# Nanobody design against a HicB family antitoxin

The target was a HicB family antitoxin from a type II toxin-antitoxin system of Chloroflexota, possibly a single domain of the full protein.

Target sequence: MRLYLIRLHLEPNPGGVYTVTSPDVPGLVTEGRTPDEILNNVQDALNALMEAWRELNMGVPPALRPAPTDRPQTIEMLVAA

The site was a largely hydrophobic helix face flanked by two proline-containing loops, and the binder was a nanobody (VHH) of 119 residues.

Starting design: ELQLVESGGGLVQAGGSLTVSCAASGDTSGIFQMGWSRQAPGKERELVAEIWSNGATRYADTVKGRFTISRDNAKNTLYLQMNSLKPEDTAMYYCAAITVVRSRAMAHWGQGTQVTVSG

Structure prediction before any mutation:
């Protein structure tokens, strides 16, 4: 399993739903209400794209960078209180 | 079902130019990404160029500056303009697409169009 760092753009909508896009994966569009839903939906979309990219012998988008595996990482996360 | 049909291949002299096209038909609304790959005899298929639904592009190093990928969304047609052609560019050129519908991504290949560069 390779870990990647992805930036998410969250657009709030009426009814408490976020539209989720990413500057790192052009054309990715999903949504969610909670941090868990957003994370799961982004993960599901990426899993499907990873399979399609592999099938077509296409690379991962350049802006979607692998996370370093040989040093600690600081990340920011969306959480609900 | 999405179908991809390439055209425009042929014989061209080294240093010349050629445009190949890929017509997409069927369920085209979910097209997330399209691209061109090529396969020379005895070699593995290699990515040449790709374009995402937002217009972002990426090229293989071997073709940068010589090839331009573009897409006409109104015609659902993908283009590859090839300039300064070299004998090494001789290959079968394949259109590829990724469609995304309800978070499901599916890969599609065309049948290919032959480009032969002589000289």
């Amino acid at each position: 399993m390779r870990l990647y760092l992805i930036r998410l753009h969250l657009e709030p909508n009426p009814g408490g739903v976020y539209t989720v896009t990413s500057p790192d994966v052009p054309g990715l569009v999903t949504e969610g209400r909670t941090p868990d839903e957003i994370l799961n939906n982004v993960q599901d979309a990426l899993n499907a794209l990873m399979e399609a990219w592999r099938e077509l012998n296409m690379g991962v988008p350049p802006a979607l960078r692998p996370a370093p595996t040989d040093r600690p990482q600081t990340i920011e996360m969306l959480v609900a209180a | 079902e999405l179908q991809l049909v390439e055209s425009g291949g042929g014989l061209v002299q080294a240093g010349g130019s050629l445009t190949v096209s890929c017509a997409a038909s069927g369920d085209t609304s979910g097209i997330f990404q399209m691209g061109w790959s090529r396969q020379a005899p005895g070699k593995e298929r290699e990515l040449v160029a790709e374009i995402w639904s937002n217009g972002a592009t990426r090229y293989a190093d071997t073709v940068k500056g010589r090839f331009t990928i573009s897409r006409d969304n109104a015609k659902n047609t993908l283009y590859l303009q090839m300039n300064s052609l070299k004998p090494e560019d001789t290959a079968m050129y394949y259109c590829a697409a990724i469609t995304v519908v309800r978070s499901r991504a599916m890969a599609h290949w065309g049948q290919g169009t032959q480009v032969t560069v002589s000289g």

Numbering ran sequentially along each chain and followed no antibody scheme. At the start, the binder's CDR3 lay along target helix residues A48, L49, A52, W53, E55 and L56. CDR1 reached between that helix and the target's P26–G27 loop, while CDR2 spanned P26 and the loop running from N57 to P62.

All structures and effects on binding described here were inferred by computation, and none was observed in an experiment. In each round, a script made one or two replacements in the working design, meaning the best design up to that point.

## The target helix and its flanking loops

Round 1 made the replacement Q33→W in CDR1, where glutamine had hydrogen-bonded to the target's W53. The calculation disfavored it. No reliable bound arrangement emerged, so the idea that a bulky indole fitted poorly in place of the amide remained an inference.

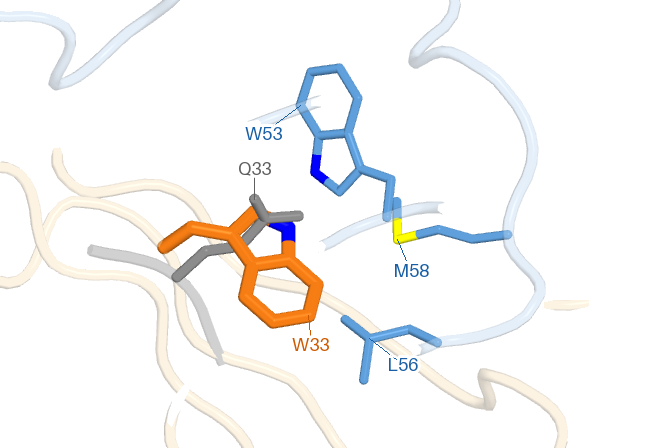
Q33→W beside target W53, L56 and M58, with the old side chain in gray, the new one in orange and target residues in blue. Throughout, dashed lines are the polar contacts of just the one model drawn; the discussion ignores those that don't recur across predictions.

In round 2, V100→L changed a CDR3 valine that only grazed the target's L49. The modelled interface improved, and L100 entered the working design. Leucine rested against target L28 and L49, and binder S103 gained contact with target D44. The extra carbon probably let the side chain reach a hydrophobic patch for which valine was too short.

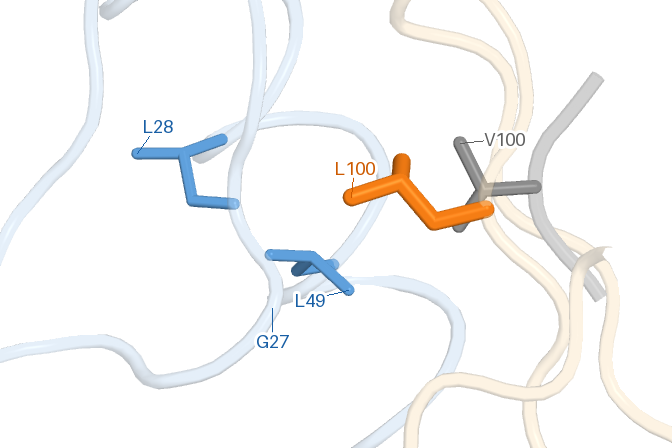
V100→L with target G27, L28 and L49.

Round 3 combined Q33→T with R58→D in CDR2. Q33 had bonded to target W53, while R58 had hydrogen-bonded to the backbone of target G59 and V60 and leaned on P62. The pair was predicted to be severely damaging, and the binder could not be placed with confidence. Both shorter side chains may have fallen short of their partners, but their shares of the harm could not be separated.

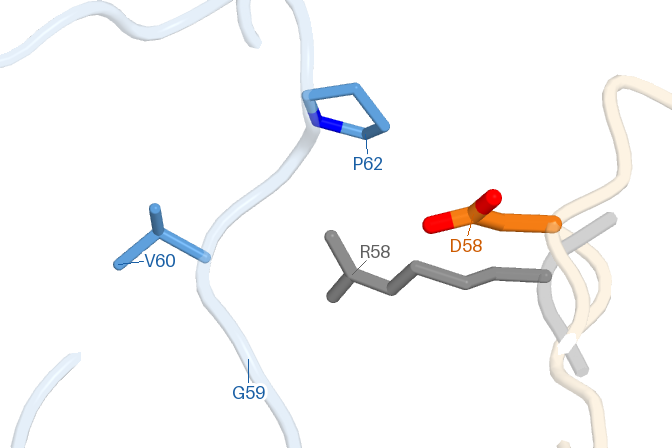
R58→D with target G59, V60 and P62.

Round 4 paired N54→D, at a CDR2 residue lying against target P26, with R58→N, at the arginine holding target G59, V60 and P62. The result was inferior by the score. D54 still met P26, whereas N58 had no lasting contact with the target. Losing arginine's long reach to the loop backbone was the likelier cause, although the new charge at position 54 could have contributed.

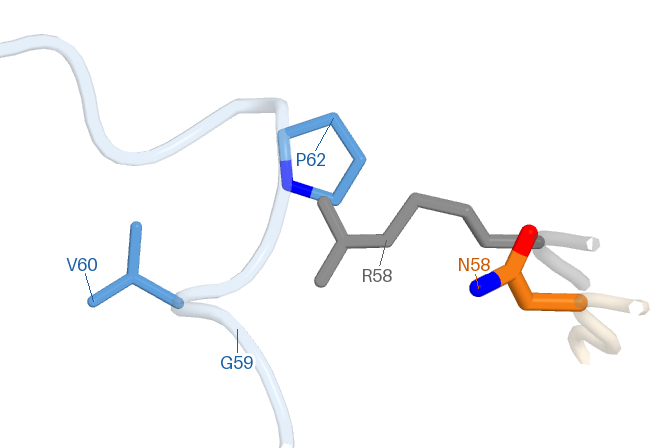
R58→N with target G59, V60 and P62.

## CDR1 beside target W53

Round 5 tested F32→Y on a ring that sat among target V25, P26, G27, L49 and W53. The modelled interface deteriorated. Tyrosine kept all these neighbors except V25, and a backbone hydrogen bond appeared between binder framework residue R45 and target N57. The added hydroxyl may have been awkward to accommodate in such nonpolar surroundings.

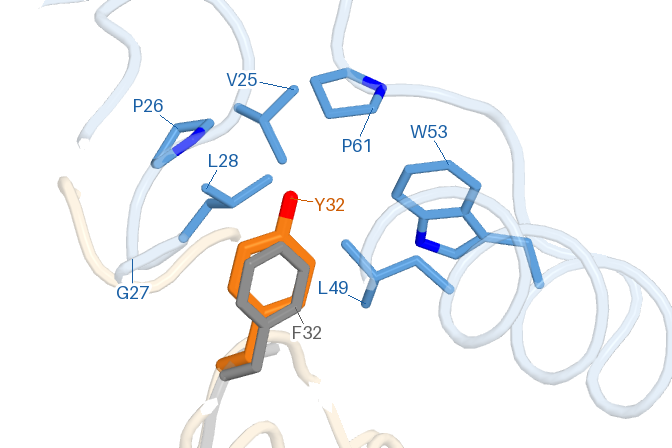
F32→Y among target V25, P26, G27, L28, L49, W53 and P61.

In round 6, Q33→D put a shorter, acidic residue in place of the amide bonded to target W53. It was strongly disfavored by the calculation. Aspartate kept the hydrogen bond, binder E50 gained contact with target M58, and binder S53 bonded to the backbone of target P26, but binder F32 lost W53. These shifts hardly explained so large a penalty, which may have come from partly burying a negative charge.

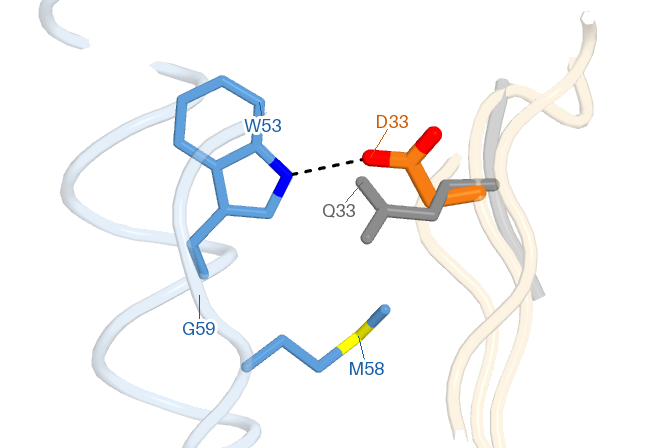
Q33→D with target W53, M58 and G59.

## CDR3 along the helix

Round 7 introduced S103→T, where serine had touched target D44 and A45. This was predicted to be advantageous, and T103 joined L100 in the working design. Threonine retained both contacts and also reached target N41. Its extra methyl group plausibly covered more of the helix, while the hydroxyl remained compatible with this polar end of the site.

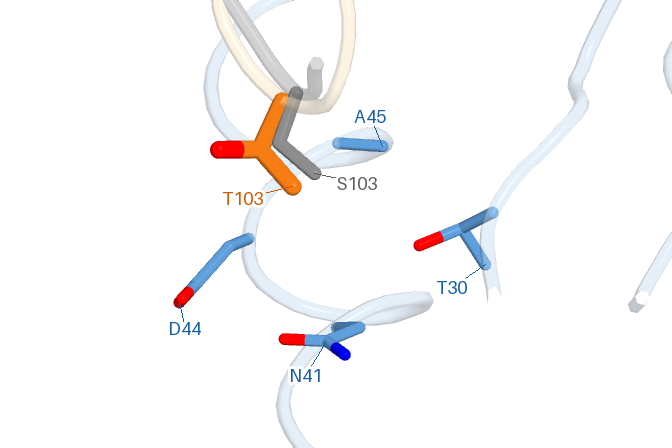
S103→T with target T30, N41, D44 and A45.

Round 8 made I98→V and T103→R together. I98 had nestled against target A52, W53 and L56, and T103 against N41, D44 and A45. The variant was far inferior by the score. R103 kept threonine's contacts and added a hydrogen bond to target T30, but V98 reached only A52, and binder S53 lost a bond to the backbone of target G27. Thinner hydrophobic packing at position 98 was a plausible cause, though neither replacement was tested alone.

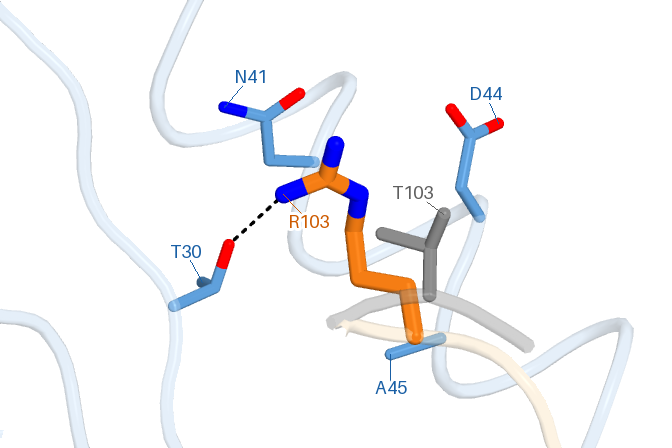
T103→R with target T30, N41, D44 and A45.

## CDR1 between the target loops

Round 9 tried Q33→R, at a point when glutamine both bonded to target W53 and lay against M58. The calculation disfavored it heavily. With no trustworthy model of the complex, there were no new contacts to inspect. Arginine's length and charge may both have been unsuitable beside these hydrophobic side chains.

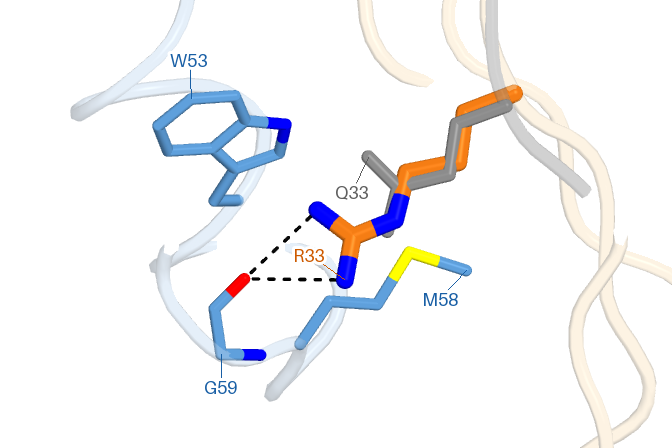
Q33→R with target W53, M58 and G59.

In round 10, F32→V removed the ring that contacted target V25, P26, G27, L49 and W53. The replacement was predicted to be tolerated, with no clear gain, so F32 stayed. Valine touched only G27, and binder S53 lost its bond to that residue's backbone. However, binder Q33 and E50 gained hydrogen bonds to the backbone of target G59, and binder W52 met target V60. Closer engagement of one target loop may have offset the losses at the other.

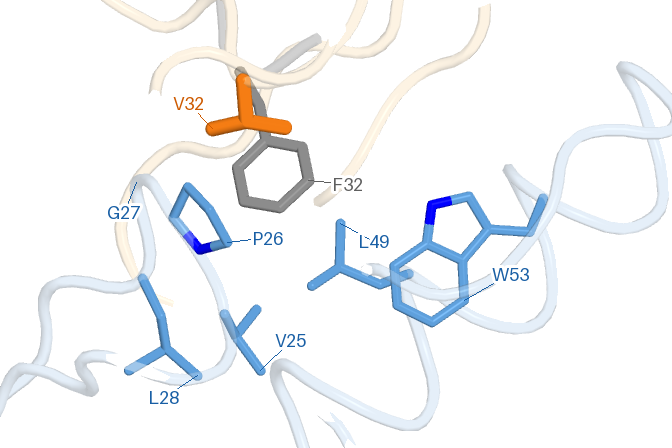
F32→V among target V25, P26, G27, L28, L49 and W53.

Round 11 made M34→L at a residue with only marginal contact to target M58. The modelled interface was essentially unchanged, and M34 was retained. Leucine was just as peripheral, which suggested that this conservative exchange lay too far from the target to matter.

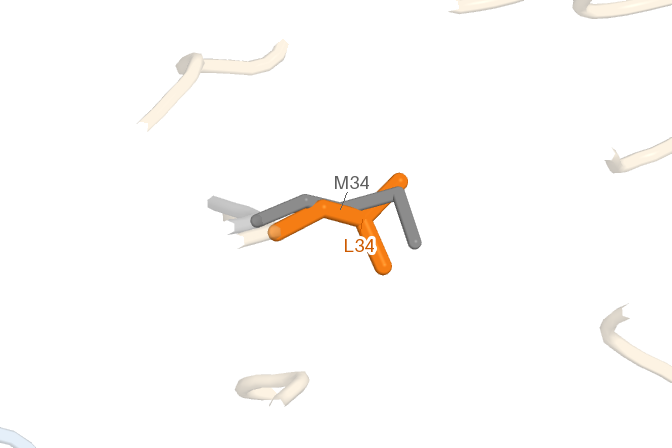
M34→L, with no target residue near enough to be drawn.

## CDR3 and CDR2 around the target's strand and loops

Round 12 combined R102→Q and A105→Y in CDR3. R102 had brushed target V29, E31 and A45, while A105 had sat against A48 and L49. Together they were predicted to be damaging. Q102 made no persistent contact. Y105 kept alanine's partners, added target G27 and A45, and hydrogen-bonded to the backbone of G27 and V29, while binder L100 also reached V29. Meanwhile, binder F32 lost target V25 and W53, and binder S53 lost its bond to G27. The large ring may have gained its contacts by displacing its neighbors, although its effect was not isolated.

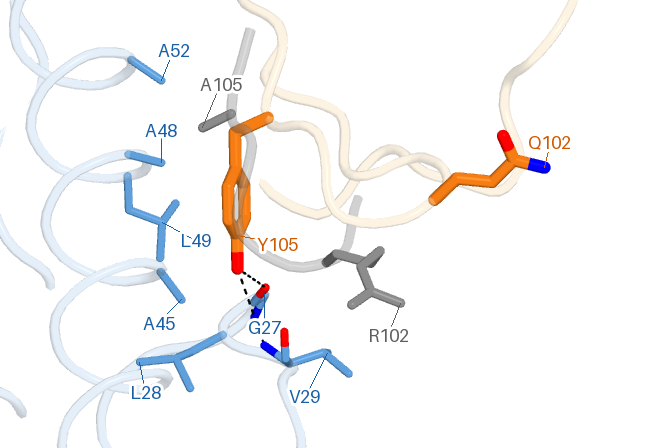
A105→Y and R102→Q with target G27, L28, V29, A45, A48, L49 and A52.

Round 13 brought W52→F in CDR2 together with R102→F. The tryptophan had rested on target P26, P61 and P62, and the arginine had skimmed V29, E31 and A45. This variant was superior by the score, and both phenylalanines passed into the working design. F52 kept P61 and P62 but gave up P26, and F102 settled against E31. A smaller ring may have sufficed for the adjacent prolines, and a less flexible side chain may have packed more steadily on the strand, but the gain could be credited only to the pair.

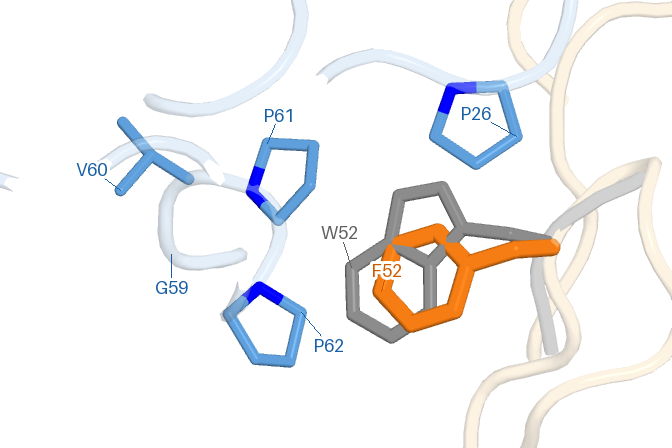
W52→F with target P26, G59, V60, P61 and P62.

## CDR1 and CDR2 facing target P26 and M58

Round 14 applied Q33→R and N54→D, replacing the binder's hydrogen-bond partner for target W53 and one of its contacts with P26. The modelled interface deteriorated sharply. R33 lay along target W53 and M58 and bonded to the backbone of G59, but made no hydrogen bond to W53. D54 stayed on P26, and binder I98 gained M58. Either new charge could have carried a cost that the added contacts failed to repay.

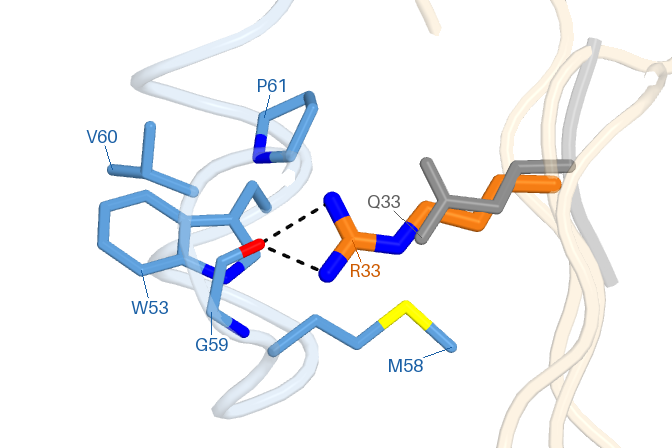
Q33→R with target W53, M58, G59, V60 and P61.

Round 15 made Q33→R alone in the same working design, again exchanging the glutamine bonded to target W53. It was strongly disfavored by the calculation. Arginine once more traded that bond for packing against W53 and M58 and a bond to the G59 backbone. This replacement was therefore enough for a large penalty without N54→D, probably because a long, charged group was a poor substitute for a neutral amide here.

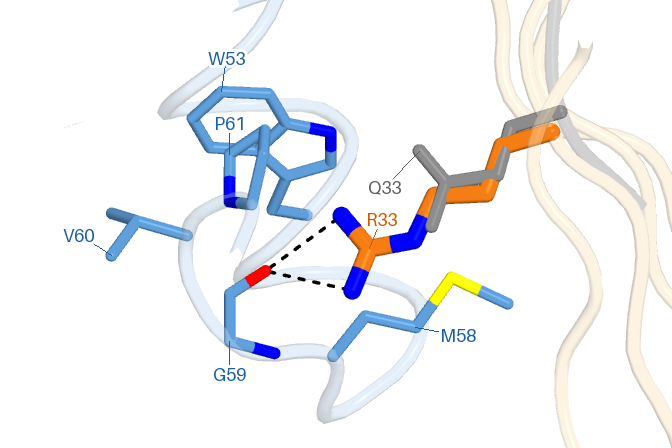
Q33→R beside target W53 and loop residues M58, G59, V60 and P61.

In round 16, S53→I replaced a CDR2 serine that hydrogen-bonded to the backbone of target P26 and G27. The two designs were about level by the score, and serine was kept. Isoleucine made neither bond but pressed against P26, and binder Q33 gained contact with target M58. Nonpolar packing apparently made up for the lost polar interactions.

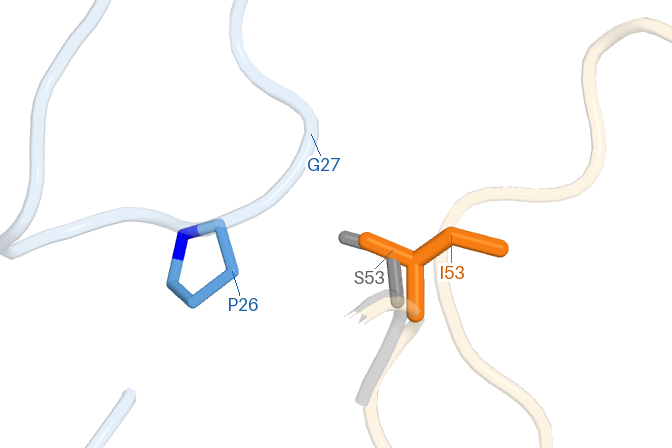
S53→I with target P26 and G27.

Round 17 tested E50→Y in CDR2, where glutamate had scarcely reached target M58. The calculation disfavored the change. Tyrosine packed against M58 and binder F52 gained target P26, but binder S53 lost its bonds to the P26 and G27 backbone. The ring may have nudged CDR2 out of position, although the previous round suggested that losing those bonds was not a full explanation.

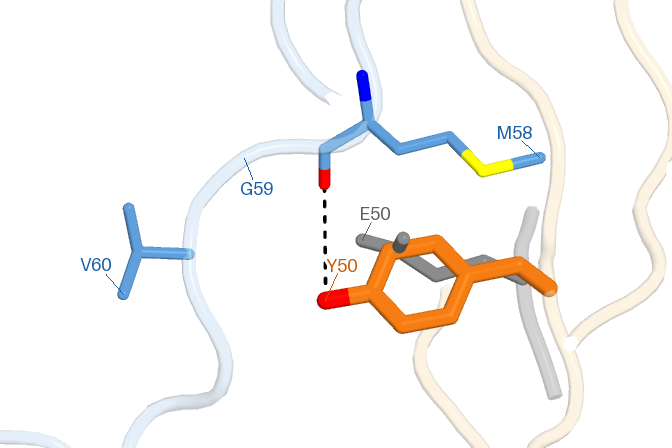
E50→Y with target M58, G59 and V60.

## The whole interface

The best design was the one reached in round 13, carrying W52→F, V100→L, R102→F and S103→T. It was far superior to the starting design by the score, and its interface was predicted with moderate confidence.

Final design: ELQLVESGGGLVQAGGSLTVSCAASGDTSGIFQMGWSRQAPGKERELVAEIFSNGATRYADTVKGRFTISRDNAKNTLYLQMNSLKPEDTAMYYCAAITLVFTRAMAHWGQGTQVTVSG

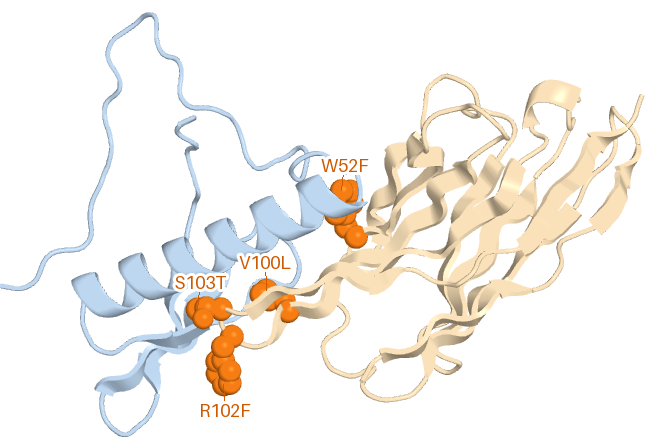
The final complex, with the target in pale blue, the binder in pale orange and side chains that differ from the start as orange spheres.

The predictions favored a binder that covered the target helix with closely fitting, mostly nonpolar CDR3 side chains. The clearest evidence was for leucine at position 100, reaching target L28 and L49, and threonine at 103, against N41, D44 and A45. Paired replacements suggested keeping isoleucine's bulk at 98, over target A52, W53 and L56, and a small residue at 105. Binder A96, A107 and W109 also surrounded target L56, and binder L47 met M58, but these were never varied.

Toward the edges of the site, the calculation favored phenylalanines at binder positions 52 and 102, taken together, facing target P61 and P62 on one side and E31 on the other. It also supported keeping R58 as a long hydrogen-bond donor to the target's G59 and V60 backbone, though only on paired evidence. At binder position 33, it preferred a neutral glutamine bonded to target W53 over every alternative tried. There was more latitude at binder position 32, which accepted phenylalanine or valine, at 34, which accepted methionine or leucine, and at 53, which accepted serine or isoleucine.

The predictions argued against either charge or tryptophan at binder position 33, and against tyrosine at 32, at 50 and possibly at 105. Several disfavored variants gained contacts while losing others nearby, so a new contact was best judged alongside what happened across the rest of the interface.